Sequence changes in a minibinder against a Leptolyngbya boryana protein

The target is the uncharacterized 14.6 kDa protein in the sodA1 3' region of Leptolyngbya boryana.

Target sequence: MQTLAQMDILVVDDDPDTRDLLRFMLEDEGAIVTVAPNAKEALSLLERELPKLLVSDVAMPEMDGFELIGRVRELPKGETLPAIALTAYAREEDRQAALRSGFNDYLTKPVDPLELIRLVQQYCLAFPPDA

Starting binder sequence: STVRITVRFEGDDPEQLRQAVEWILTIARRLGLDVEVRVEGDTVTIEVRGLSPRQATAIAAYVRMIARELGLEVRVEVRTD

Every structure and binding outcome described here comes from prediction rather than measurement.

1. The binder carrying I24L/I59L/M65I is predicted to match the starting sequence in binding the target. Binder positions 24 and 59 make no steady target contact before or after. At position 65, in helix 2, methionine reaches target L21, P110 and V111, whereas the shorter, branched isoleucine lies against target D17, T18 and L21. Binder Y62, I66 and E69 also lose packing along target K109 to V111, so the new contacts may simply offset the old. The start remains the parent sequence.

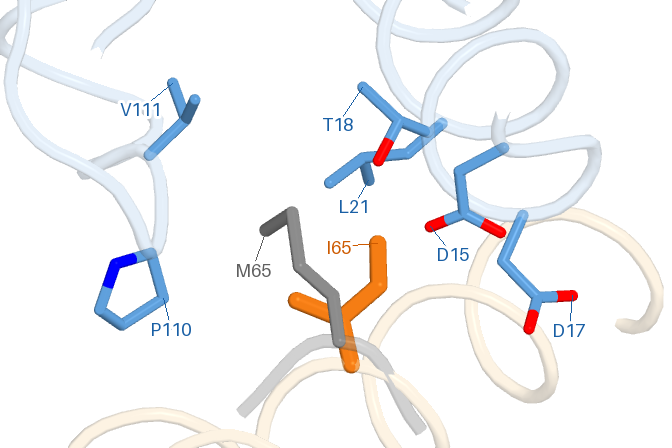
M65I near target D17, T18, L21 and P110, with the old side chain gray, the new one orange and target residues blue. In every panel, a dashed line is a polar contact in that particular model; a bond that most other predictions lack is treated as absent in the text.

2. A58M/A61R/Y62F gives a predicted weaker binder and is not kept. In the parent sequence, the two alanines sit against target F24 and D17, while binder Y62 hydrogen-bonds to the backbone of target V111. The variant cannot be placed reliably on the target. Larger residues may crowd the alanine sites, and phenylalanine lacks the bonding hydroxyl, but these effects cannot be separated.

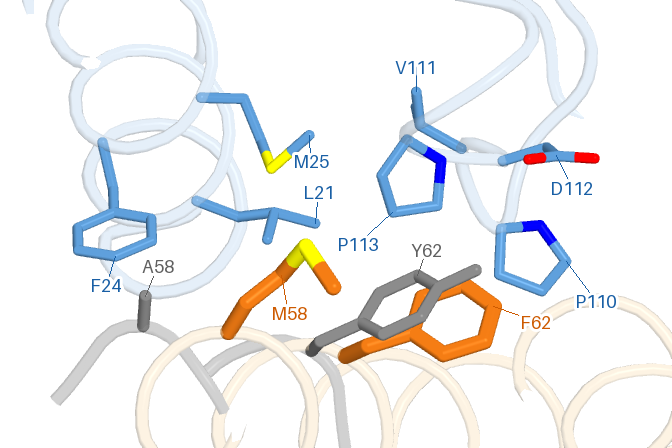
Y62F and A58M with target L21, F24, V111 and P113.

3. The predicted affinity of the T26R/I27F/M65I/R79E variant rises far above that of the parent sequence. In helix 1, binder position 26 exchanges packing on target L114 for a salt bridge with target D112. Binder F27 keeps the isoleucine's contact with target P113 and extends to the hydrophobic target residues L21, F24 and M25. Binder I65 packs as in trial 1, and E79 has no steady target contact. Charge pairing and added nonpolar burial are plausible contributors, though neither is isolated. This variant becomes the parent sequence.

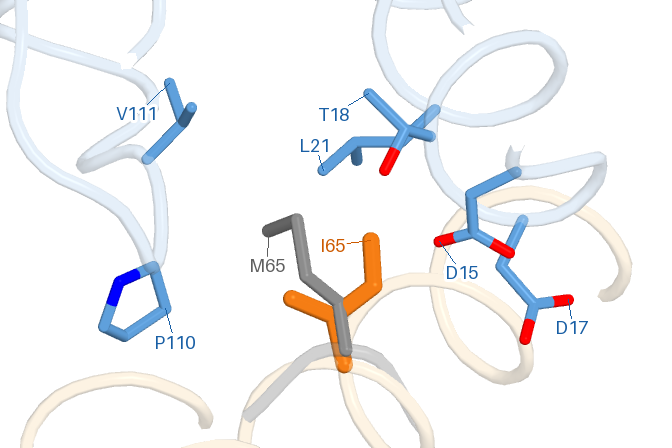
M65I with target D17, T18, L21 and P110.

4. The modelled interaction of the R30I/A61H/I65Y variant is far weaker than that of the parent sequence, which is retained. Isoleucine cannot reproduce the salt bridge from binder R30 to target E29, and the rings at binder positions 61 and 65 may be too bulky for the surface around target D17. With no dependable model of this complex, both explanations are tentative.

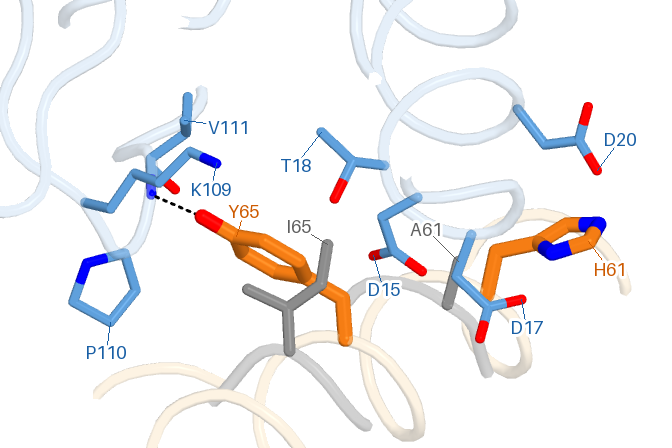
I65Y and A61H with target D15, D17, T18 and D20.

5. With R54H/A61Q/R64H/E69W present, the binder's hold on the target is expected to loosen greatly. Binder R54 and R64 form salt bridges with target E27 and D17, which the shorter, mostly uncharged histidine is unlikely to maintain. The other changes add bulk where the binder meets target D17 and P110. The variant's placement is uncertain, so no single cause can be assigned, and the changes are discarded.

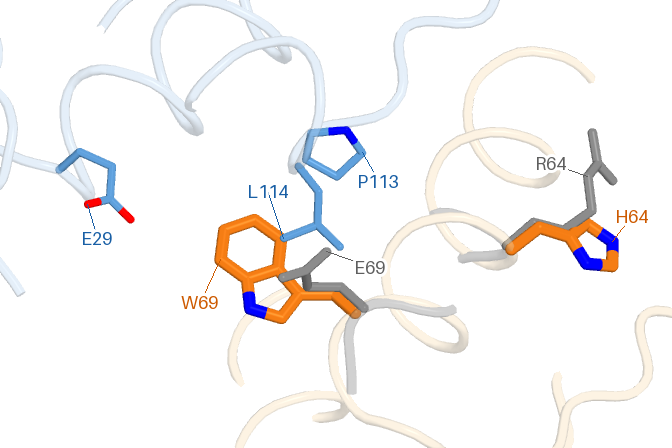
E69W and R64H with target E29, P113 and L114, the old binder overlaid on the new pose.

6. The binder carrying F27I/Q55E/E69Y probably underperforms the parent sequence in predicted binding. Binder positions 27 and 55, which both packed against target F24, lose steady contact altogether. Binder Y69 reaches beyond target P110 to T18 and L21 and hydrogen-bonds to the target V111 backbone, but binder Y62 loses its own bond there, and I65 leaves target T18. The gains appear not to cover the losses, and the parent sequence stands.

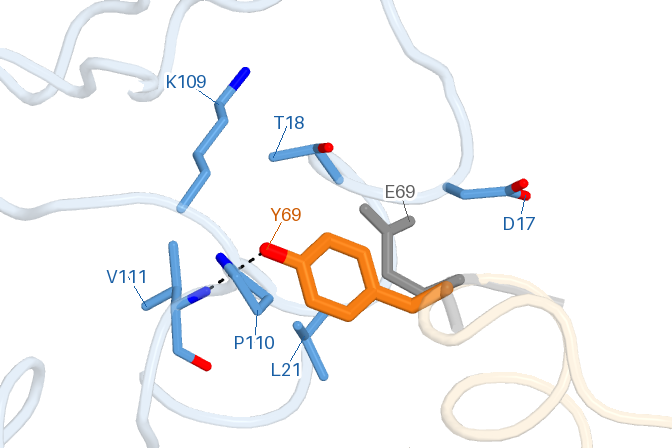
E69Y with target T18, L21, P110 and V111, the old binder overlaid on the new pose.

7. F27I/I65L yields a weaker binder by prediction and is set aside. Of the hydrophobic patch that binder F27 covered, I27 touches only target M25. Binder L65 keeps target D17 and L21 but loses T18. Reduced packing at either position could account for the decline.

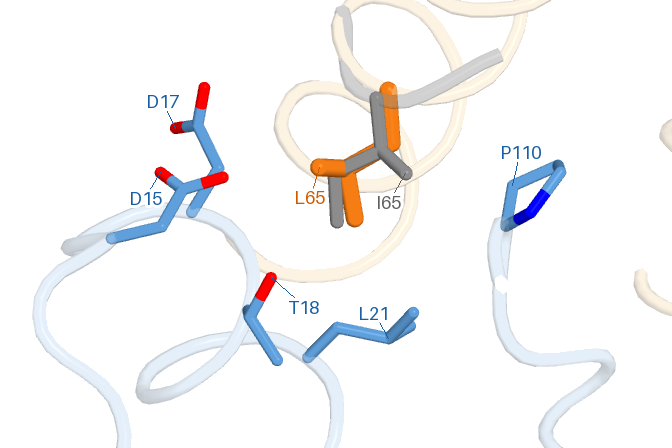
I65L with target D17, T18 and L21.

8. The computed affinity of the I24M/F27I/T57K/E69Y variant rises above that of the parent sequence. Binder M24 makes no steady target contact, I27 retains only target P113, and K57 just grazes target D20, where threonine had packed. Binder Y69 takes over the glutamate's contact with target P110, and aromatic rings generally pack well against proline. Elsewhere, binder W23 and I66 gain packing on target D112 and P110, while binder R30 leaves target L114 and binder Y62 loses its hydrogen bond. These mixed contacts do not clearly explain the improvement, but binder F27 is evidently dispensable in this combination. All four changes enter the parent sequence.

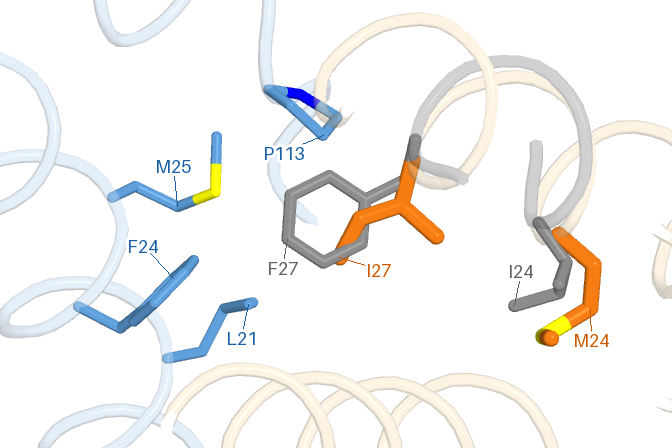
F27I and I24M with target L21, F24, M25 and P113.

9. The interaction made by the M24I/R54L variant keeps about the predicted strength of the parent sequence. Binder position 24 still has no steady target contact. Binder L54 gives up the salt bridge with target E27 but continues to pack against target F24, suggesting that the charge pair is not essential while that packing survives. Neither change is carried forward.

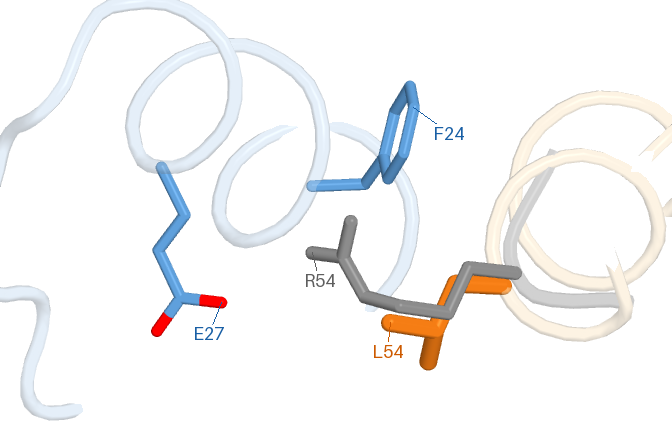
R54L with target F24 and E27.

10. With M24I/Y69H present, the binder's hold is expected to stay about the same. Binder I24 again lacks a target partner, and H69 rests on target P110 as tyrosine did, so either ring seems acceptable. Binder W23 and I66 lose packing on target D112 and P110, while binder R30 regains target L114. The parent sequence is unchanged.

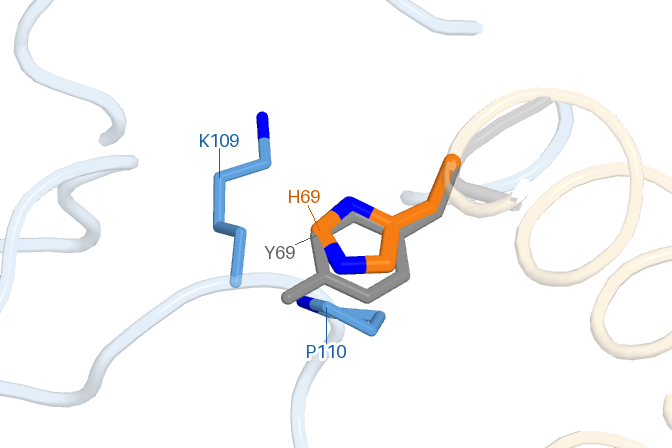
Y69H with target K109 and P110.

11. The binder carrying M24I/L31Y is predicted to bind less well than the parent sequence and is dropped. Binder L31 touches target F24, whereas tyrosine also reaches target M25 and D28; binder I66 loses target P110. Because M24I makes no steady contact and appears in two neutral variants, L31Y is the likelier cause. Its larger, more polar side chain may fit poorly despite touching more of the target.

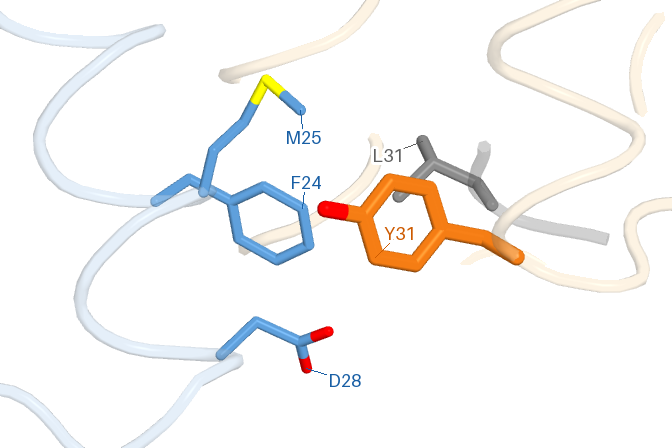
L31Y with target F24, M25 and D28.

12. M24I/I66M produces a predicted weaker binder and is not adopted. Neither new residue contacts the target steadily, so binder position 66 loses its packing on target P110. That contact also disappears in trials 9 and 10 without a net cost, so its loss alone does not explain this result.

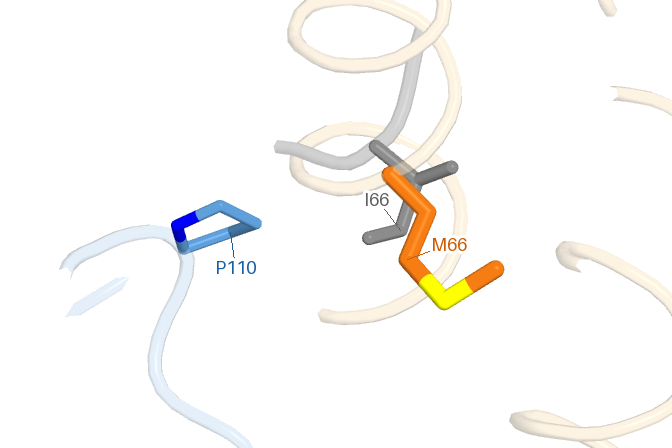
I66M with target P110.

13. The modelled affinity of the M24I/L70F variant stays roughly level with that of the parent sequence. Neither binder position engages the target steadily before or after. Binder I27 gains target M25 and binder Y62 recovers its hydrogen bond to target V111, without evident net benefit. The parent sequence is retained.

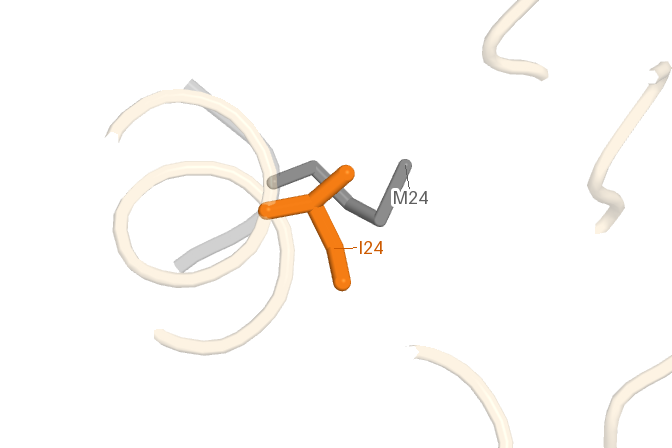
M24I, with no target residue near enough to draw.

14. The interaction made by the R30Y variant gains slightly in predicted strength over the parent sequence. Arginine packed on target M25 and formed a salt bridge with target E29. Tyrosine instead hydrogen-bonds to that glutamate and lies against target P113, L114 and I117. A ring bearing a hydroxyl seems to suit this nonpolar patch with its acidic edge. Binder R26 also gains packing on target D112 and binder Y62 regains its bond to target V111, while binder I66 leaves target P110. R30Y joins the parent sequence.

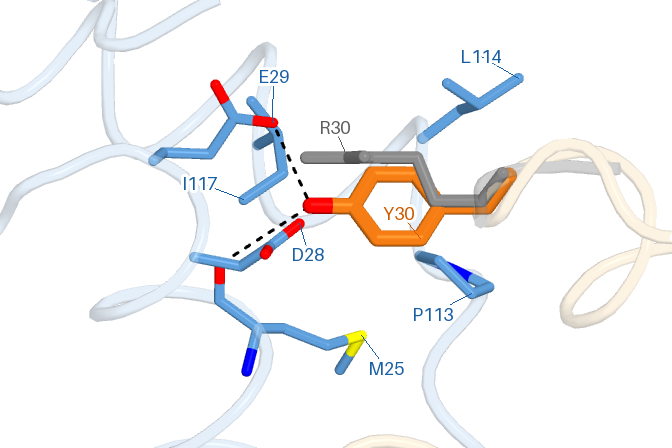
R30Y with target E29, P113, L114 and I117.

15. With M24I/R29E/Y30R present, the binder's hold is expected to remain much the same. Binder positions 24 and 29 have no steady target partners. Binder R30 restores the salt bridge with target E29 and keeps target L114, but gives up target P113 and I117. Packing on target D112 and the hydrogen bond from binder Y62 also lapse. The level result is consistent with tyrosine having only a small advantage, and the parent sequence stands.

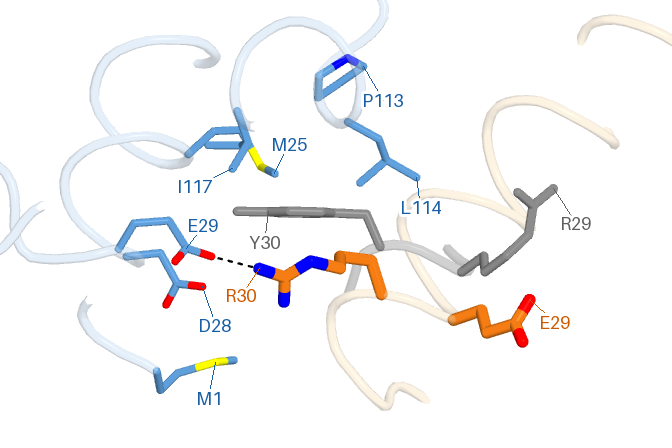
Y30R and R29E with target E29, P113, L114 and I117.

The best design overall comes from trial 14. It carries I24M/T26R/R30Y/T57K/M65I/E69Y/R79E relative to the start and is predicted to bind far better, with a confidently modelled interface.

Final binder sequence: STVRITVRFEGDDPEQLRQAVEWMLRIARYLGLDVEVRVEGDTVTIEVRGLSPRQAKAIAAYVRIIARYLGLEVRVEVETD

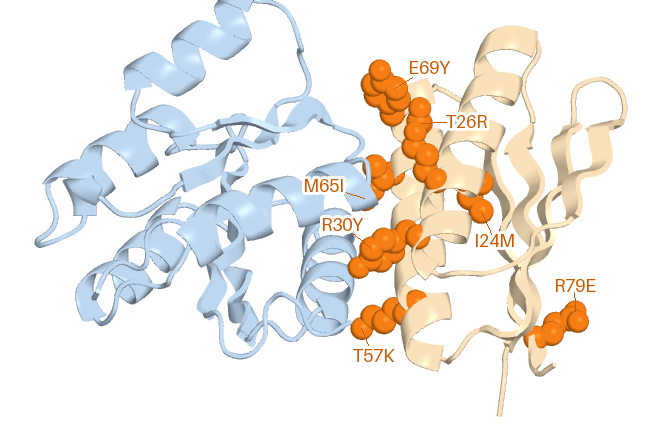
The final complex, with the target pale blue, the binder pale orange and side chains that differ from the start as orange spheres.

The predictions favor two binder helices that cover the target's nonpolar L21, F24, P110 and P113 and pair with the surrounding acidic residues. In helix 1, they favor W23 on target P110, a positive charge at position 26 facing target D112, and hydrophobic residues at 27 and 31. Binder position 30 suits a side chain that can bond to target E29, with tyrosine slightly ahead of arginine; this is the only change tested alone.

In helix 2, the favored arrangement keeps small residues at 58 and 61, tyrosine at 62, isoleucine at 65 and 66, and tyrosine or histidine at 69 against target P110. Binder R64 and R68 pair with target D17, and R68 also with target D15. Binder Q55 and either arginine or leucine at 54 pack against target F24.

The predictions disfavor variants that add bulk at binder positions 31, 58 or 61, place tyrosine at 65 or methionine at 66, or replace the arginines at 54 and 64 together, although each caution rests on combined changes.